# Designing a small binder for a condensation domain

A protein surface made of strands, helices and loops poses a mixed chemical problem. Backbone groups need hydrogen-bond partners, hydrophobic side chains need cover, and charges need water or an opposite charge. Here a 70-residue minibinder meets such a surface on a condensation domain-containing protein from Streptomyces violaceorubidus. All structures and binding outcomes below are computed, not measured.

Target: PPQPRPHHIPLSHAQQRLWFLHQFEPDSALYNIPVALKLTGALDVTALRRALDDVVVRHESLRTVFVPDDDGTGAYQVVQQAAPLDVAVVEVDADALQPALRAAAGRSFDLSAEPPLHATLFRTAADEHVLLLVMHHIAGDGWSLSPLARDLSTAYTARHT

Starting binder: DLSITELIILFPKDRAGNDSIEIRVYDEDGNLIEIIEIDDDDIVIFTPDKPIYILVVDKDNGIVAAFEFN

Backbone model:
């Protein structure tokens, strides 16, 4: 059967501004929104990975890519099917954690090629981890982070059982 | 048991406008208990023993992030 056409969604005014800034400086991390959570205790990494995938399923903005218009003057957005989030797991000494967080938080996004969410899980000891989540501002504002954190906690609990 | 023991907020420092960012910390009753101005710092760590709510505010653009830590 024929494939349906991609769903072209126009950008909001705020997204247009962020898209323009991204085109001007594609290697910039200026509009990254990084947050990290230190997790103490026994972490079920498989459950965490699955919980992050559940969050991406629930939040279309975390699986949206931004496609340049044919003339290169603007863009539209396309919500993709959910795919597993690539969660890097990195062993790091505690005294090297902050430089590692800065480096990972500073990774730029390719807004047309990948979802606007990066996740890295740092392990500093057997029972100590730091989960770094980096979202590009084009995916949401500050009000969207509280529902994400709540959804992640709920999904982790469900997956860990 | 797994618990969240620190909330770590990071800021990219590659633009001049970041000094317009402040963090507002509220207690569980909604009272403002601290304002942190972001100048040279690019990492802010919270280890509260009570529930708090945190707003990251860009004075030019409004609230850019919100967190609960409990």
């Amino acid at each position: 059967p024929p494939q349906p056409r991609p769903h072209h969604i126009p950008l909001s005014h705020a997204q247009q501004r962020l898209w323009f800034l991204h085109q001007f400086e594609p290697d910039s991390a200026l509009y990254n929104i990084p947050v990290a959570l230190k997790l103490t205790g026994a972490l079920d990494v498989t459950a965490l990975r699955r919980a992050l995938d559940d969050v991406v399923v629930r939040h279309e903005s975390l699986r949206t890519v931004f496609v340049p218009d044919d003339d290169g003057t603007g863009a539209y957005q396309v919500v993709q099917q959910a795919a597993p989030l690539d969660v890097a797991v990195v062993e790091v000494d505690a005294d090297a954690l902050q430089p590692a967080l800065r480096a990972a938080a500073g990774r730029s996004f390719d807004l047309s090629a990948e979802p606007p969410l990066h996740a890295t899980l740092f392990r500093t000891a057997a029972d100590e981890h730091v989960l770094l989540l980096v979202m590009h501002h084009i995916a949401g504002d500050g009000w969207s982070l509280s529902p994400l954190a709540r959804d992640l906690s709920t999904a982790y609990t469900a997956r860990h059982t | 048991d797994l618990s969240i023991t620190e909330l770590i907020i990071l800021f990219p420092k590659d633009r001049a406008g970041n000094d317009s960012i402040e963090i507002r910390v509220y207690d569980e009753d909604g009272n403002l208990i601290e304002i942190i101005e972001i100048d040279d710092d690019d990492i802010v760590i919270f280890t509260p023993d009570k529930p708090i709510y945190i707003l990251v505010v860009d004075k030019d653009n409004g609230i850019v992030a919100a967190f609960e830590f409990n």

At the outset, the binder's first strand pairs with the target backbone at Ala36 and Lys38. Each variant is made from, and compared with, the best design so far, called the working design. Mutations always refer to the binder.

## T5E/P12I/I43Q

How is binding affected by T5E/P12I/I43Q?

Prediction: Very negatively.

Binder Thr5 normally hydrogen-bonds to target Thr40, Pro12 rests on target Ala29, and Ile43 lies against target Gln98 and Arg102. The variant has no reliable pose, so its new contacts are unknown.

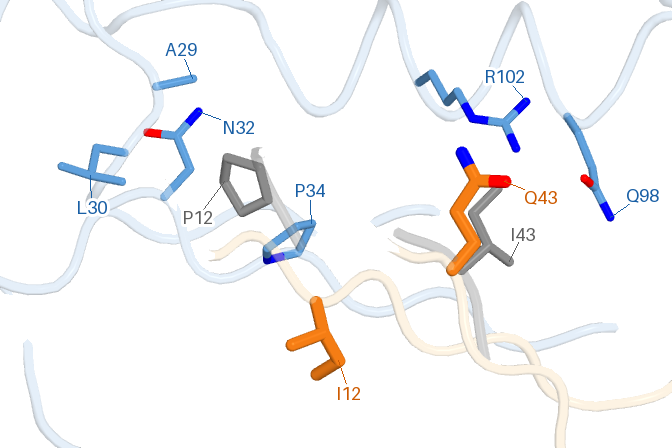
I43Q and P12I overlaid on the earlier pose near target Ala29, Gln98 and Arg102, with old side chains gray, new ones orange and target residues blue. Each close-up shows one of several predicted models, with close polar atoms joined by dashes; the text follows the consensus of the predictions, so the two can differ.

## L10W/D14G/A65L

What is the expected affinity change for L10W/D14G/A65L?

Prediction: An increase.

In the first strand, Trp10 keeps leucine's contacts with target Pro34 and Leu101, trading Val35 for Ala105 and Leu132. In the sixth, Leu65 reaches target Val35 and Leu145, which alanine did not. Loop residue 14 largely leaves target Leu30. Fuller hydrophobic packing plausibly helps, and this becomes the working design.

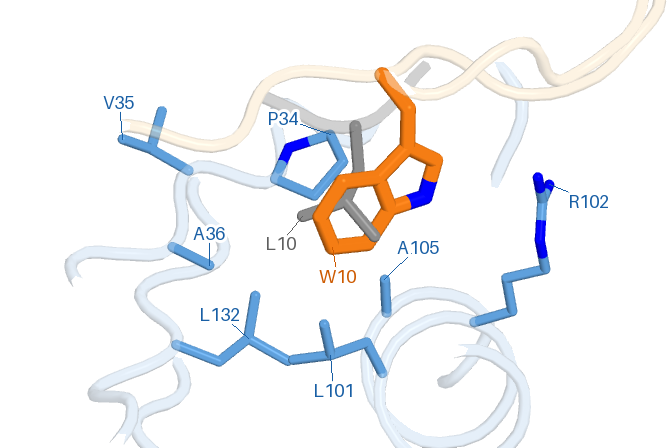
L10W beside target Pro34, Leu101, Ala105 and Leu132.

## I4H/D41E/D60E

Would I4H/D41E/D60E be preferred over the working design?

Prediction: No, it binds far less well.

His4 makes a backbone bond to target Thr40 but gives up isoleucine's packing on Leu37. The longer loop acids, Glu41 and Glu60, lose hydrogen bonds to target Arg102 and Arg17, respectively. Keeping the charge does not preserve the contacts.

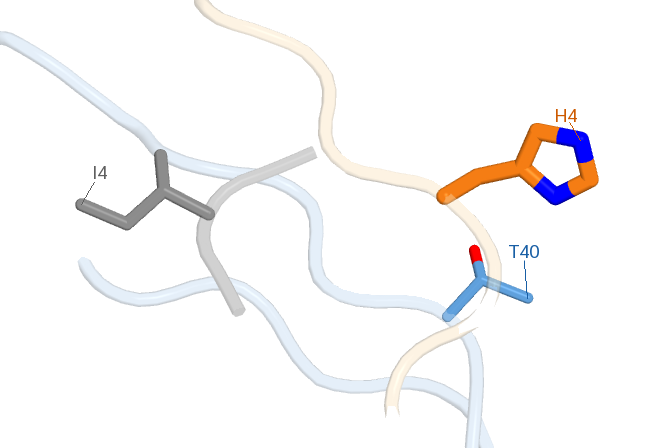
I4H near target Thr40, with the old binder overlaid on the new pose.

## D1F/R15M/D60E

How does binding respond to D1F/R15M/D60E?

Prediction: It weakens sharply.

Phe1 loses aspartate's hydrogen bond to target Thr157. Loop residue Arg15 had covered target Leu30 and Tyr31 and bonded to His137; methionine lies against Asn32 instead. Glu60 again lacks the bond to target Arg17. These polar losses may add up.

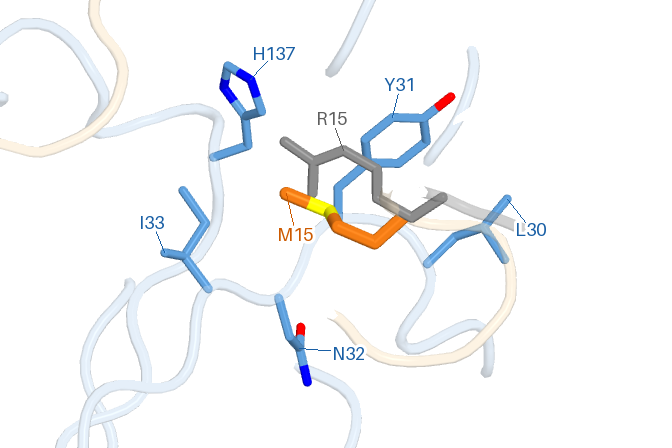
R15M near target Leu30, Tyr31, Asn32 and His137.

## T5Q/L7W/D58T

What affinity change is expected for T5Q/L7W/D58T?

Prediction: A large decrease.

Before mutation, binder Thr5 bonds to target Thr40, Leu7 grazes target Val35 through Leu37, and Asp58 touches target His137. Tryptophan might crowd the paired strands, but no dependable pose emerges to show this.

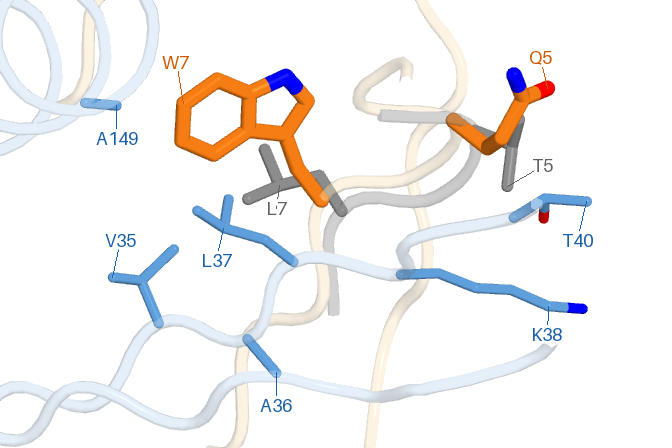
L7W and T5Q beside target Val35, Leu37, Lys38 and Thr40.

## K13E/I43R/L65F

Would K13E/I43R/L65F engage the target better than the working design?

Prediction: No, the working design binds better.

Residue 13 stays peripheral. Arg43 hydrogen-bonds to target Gln98 but loses isoleucine's packing and brings positive charge toward target Arg102. Phe65 keeps target Leu145 while leaving Val35 for Ile33, His137 and nearby loop residues. Binder Glu6 also loses its salt bridge to target Lys38.

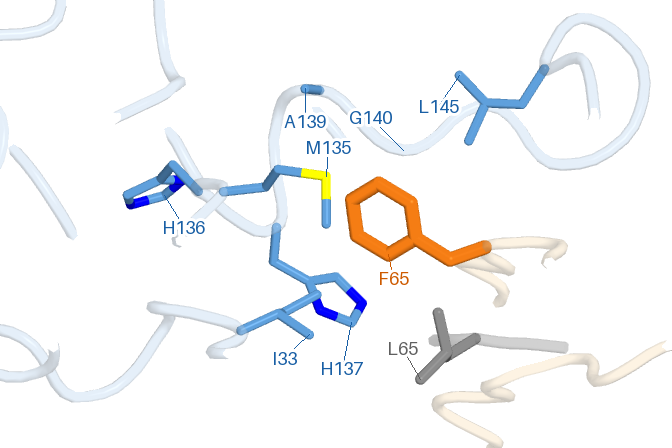
L65F among target Ile33, His137, Ala139, Gly140 and Leu145.

## I8T/P12I/D42W/N61W

How is binding affected by I8T/P12I/D42W/N61W?

Prediction: Very negatively.

Thr8 keeps the backbone bond to target Ala36 but no longer covers its side chain. Ile12 only skims target Leu30, where proline packed, and residue 42 still has no stable partner. Trp61 spreads over target Ala14, Arg17, Leu18 and His137, losing asparagine's bond to Arg17. The added surface apparently cannot offset the losses.

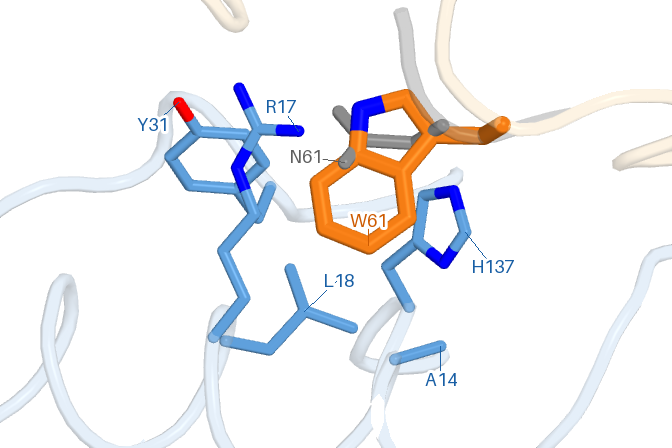
N61W beside target Ala14, Arg17, Leu18 and His137.

## S3K/V64I/A66S

What is the expected affinity change for S3K/V64I/A66S?

Prediction: An increase.

Lys3 retains the backbone bond to target Thr40, and Ile64 sits on target Ile33 as valine did. Ser66 keeps alanine's backbone bond to target Leu145, adds one to Trp143 and hydrogen-bonds to Ser144. A small polar residue may suit this loop edge, though its effect is not isolated. All three mutations carry forward.

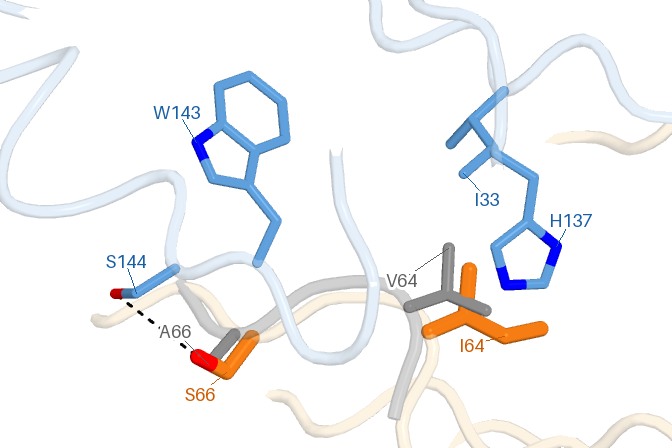
A66S and V64I near target Ile33, Trp143 and Ser144.

## E6K/L7F/F67W

Would E6K/L7F/F67W be preferred over the working design?

Prediction: No, it binds less well.

Lys6 replaces the salt bridge to target Lys38 with a close pairing of like charges, a likely cost. Phe7 packs on target Val35 and Leu37, which leucine only brushed. Trp67 keeps target Leu145 and Ala149, exchanging Ser146 for Leu37.

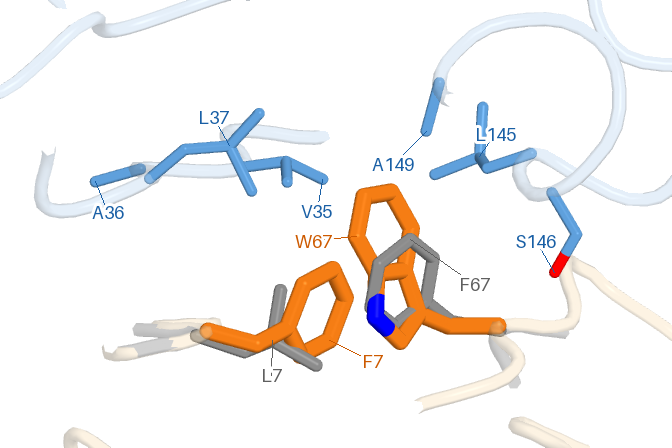
F67W and L7F near target Val35, Leu37, Leu145 and Ala149.

## D1K/I9E/D41E

How does binding respond to D1K/I9E/D41E?

Prediction: It weakens sharply.

In the working design, Asp1 and Ile9 touch the target only lightly, while Asp41 makes a backbone hydrogen bond and salt bridge to target Arg102. Glu9 might disturb its strand and Glu41 that pairing, but without a trustworthy pose both ideas are conjecture.

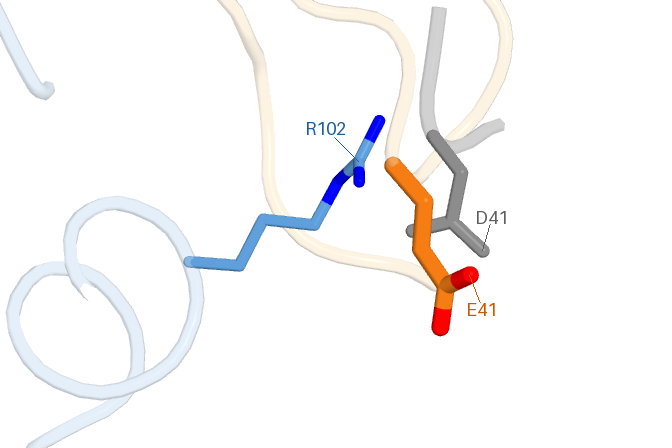
D41E beside target Arg102.

## W10I/G17K/I21L/Y53H

What affinity change is expected for W10I/G17K/I21L/Y53H?

Prediction: An increase.

Ile10 gives up tryptophan's contacts with target Ala36, Leu101, Ala105 and Leu132. It stays on target Pro34 and gains a backbone bond to it, and binder Pro12 now packs there too. Isoleucine favors strand geometry, which may extend the pairing. Binder residues 17, 21 and 53 make no lasting target contact but could affect the fold. This becomes the working design.

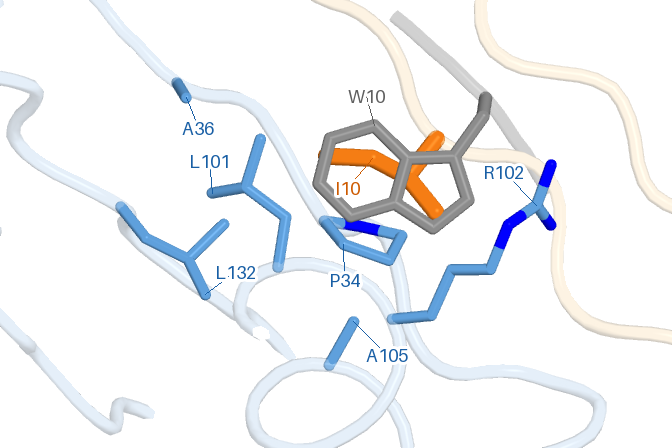
W10I near target Pro34, Leu101, Ala105 and Leu132.

## D1G/I4K/E6N

Would D1G/I4K/E6N engage the target better than the working design?

Prediction: No, the working design binds far better.

Gly1 swaps a hydrogen bond to target Thr157 for a backbone bond to Ala42. Lys4 bonds to the target backbone at Thr40 but no longer covers Leu37. Neutral Asn6 keeps only the backbone bond to target Lys38. Strand pairing alone seems insufficient.

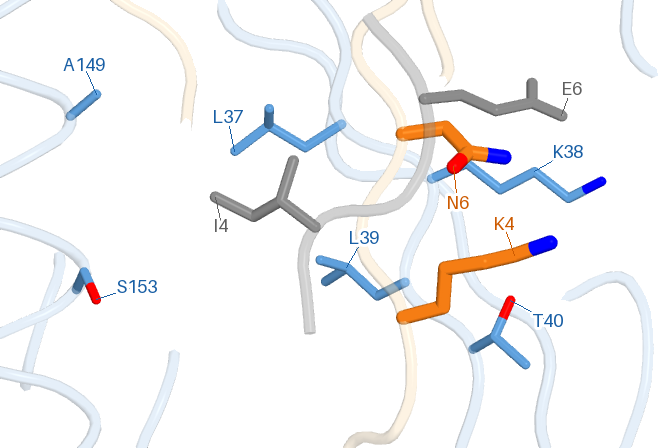
E6N and I4K beside target Leu37, Lys38 and Thr40.

## I4K/I45H/N61R/I63Y

How is binding affected by I4K/I45H/N61R/I63Y?

Prediction: Very negatively.

Lys4 again leaves target Leu37 for a backbone bond to Thr40, and binder Thr5 loses its backbone bond to target Lys38, suggesting disturbed pairing. His45, Arg61 and Tyr63 make at most glancing contacts, like the residues they replace.

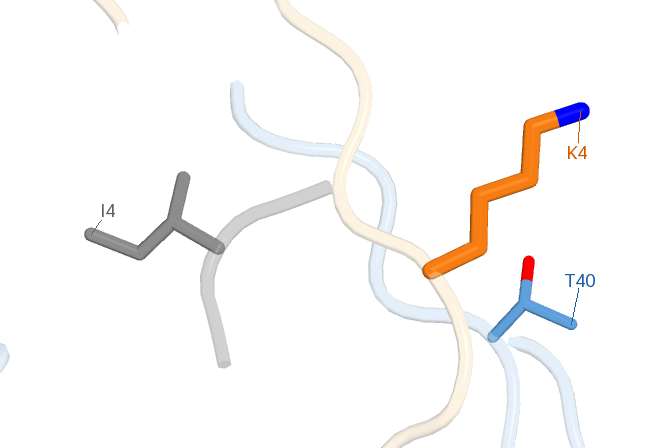
I4K near target Thr40, with the old binder overlaid on the new pose.

## I4K/E6N/P12L

What is the expected affinity change for I4K/E6N/P12L?

Prediction: A decrease.

Lys4 shifts from target Leu37 to Leu39, and Asn6 touches target Lys38 without a salt bridge. Leu12 leaves proline's place on target Leu30, Asn32 and Pro34 for Ala105 and Gly106. Binder Ile10 loses its backbone bond to target Pro34, perhaps because the neighboring loop is less constrained.

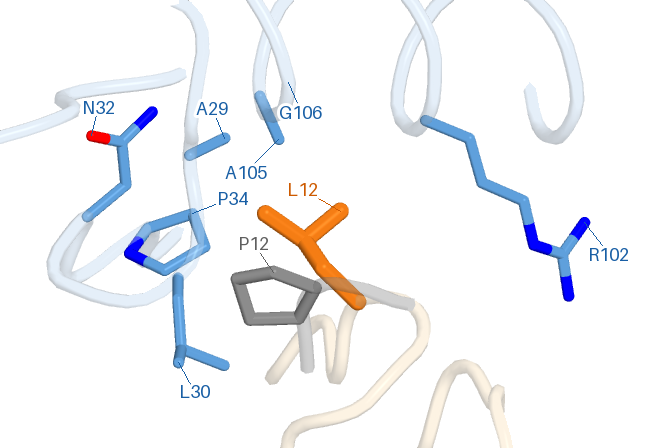
P12L near target Leu30, Asn32, Pro34, Ala105 and Gly106.

## D1G/E6N/P12L

Would D1G/E6N/P12L be preferred over the working design?

Prediction: No, it binds far less well.

The replaced side chains had bonded to target Thr157, formed a salt bridge with Lys38 and packed around Pro34. No credible pose results even with binder Ile4 intact, so the harm in the related variants may extend beyond I4K.

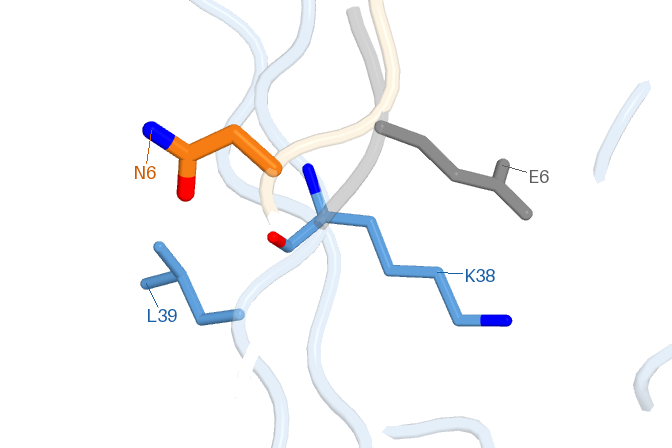
E6N overlaid on the earlier pose beside target Lys38 and Leu39.

## I9V/F67L/E68F

How does binding respond to I9V/F67L/E68F?

Prediction: It weakens.

Val9, like isoleucine, only grazes target Pro34. Leu67 keeps target Leu145 but loses phenylalanine's contacts with Ser146 and Ala149. Phe68 retains the backbone bond to target Ser146 and adds packing there, apparently too little to compensate.

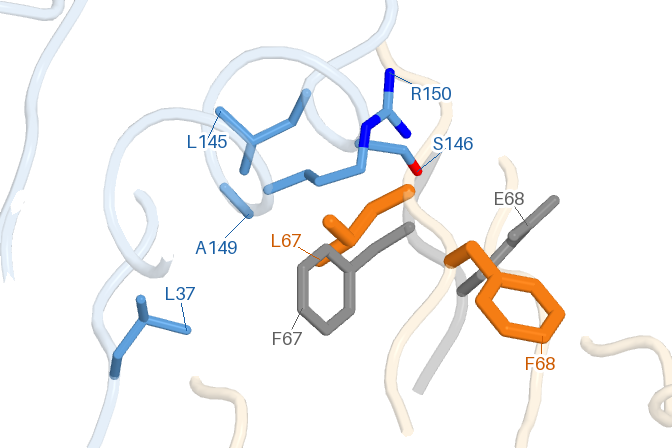
F67L and E68F near target Leu145, Ser146 and Ala149.

## What this target wants from a binder

The best design combines S3K, L10I, D14G, G17K, I21L, Y53H, V64I, A65L and A66S. It is predicted to bind far better than the start, with a confidently modelled interface.

Final binder: DLKITELIIIFPKGRAKNDSLEIRVYDEDGNLIEIIEIDDDDIVIFTPDKPIHILVVDKDNGIILSFEFN

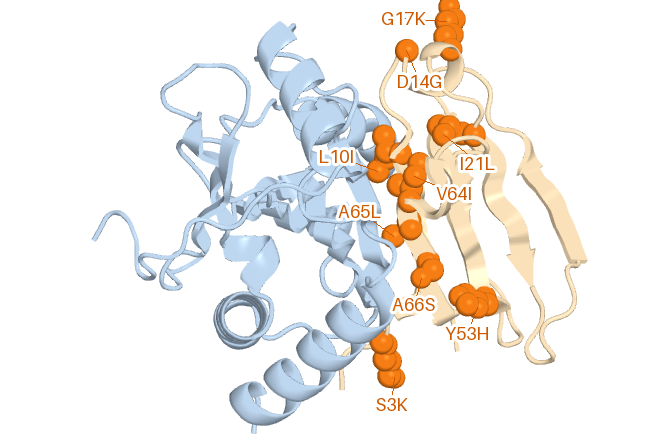
The final complex, with the target pale blue, the binder pale orange and side chains that differ from the start as orange spheres.

Because mutations came in groups, individual preferences are inferences. The predictions favor a binder strand paired with the target backbone from Pro34 to Thr40 and supported by matching side chains: hydrophobic Ile4, Ile8 and Ile10 against target Leu37, Ala36 and Pro34, Thr5 bonding to target Thr40, and acidic Glu6 opposite target Lys38. At either end, binder Leu2 covers target Leu39, Leu152 and Tyr156, while Pro12 and Arg15 cover the target loop around Leu30.

They also favor binder Asp41 and Ile43 at target Arg102, and a hydrophobic sixth strand, with Ile64 on target Ile33, Leu65 on Val35 and Phe67 across Leu145 and Ala149. A small polar residue at binder position 66 appears compatible.

The predictions weigh against polar replacements at binder positions 4, 8 and 43, losing the acid at 6, lengthening Asp41, replacing Pro12 and changing the size of Phe67. Bulk that merely adds contact is no dependable route to higher predicted affinity.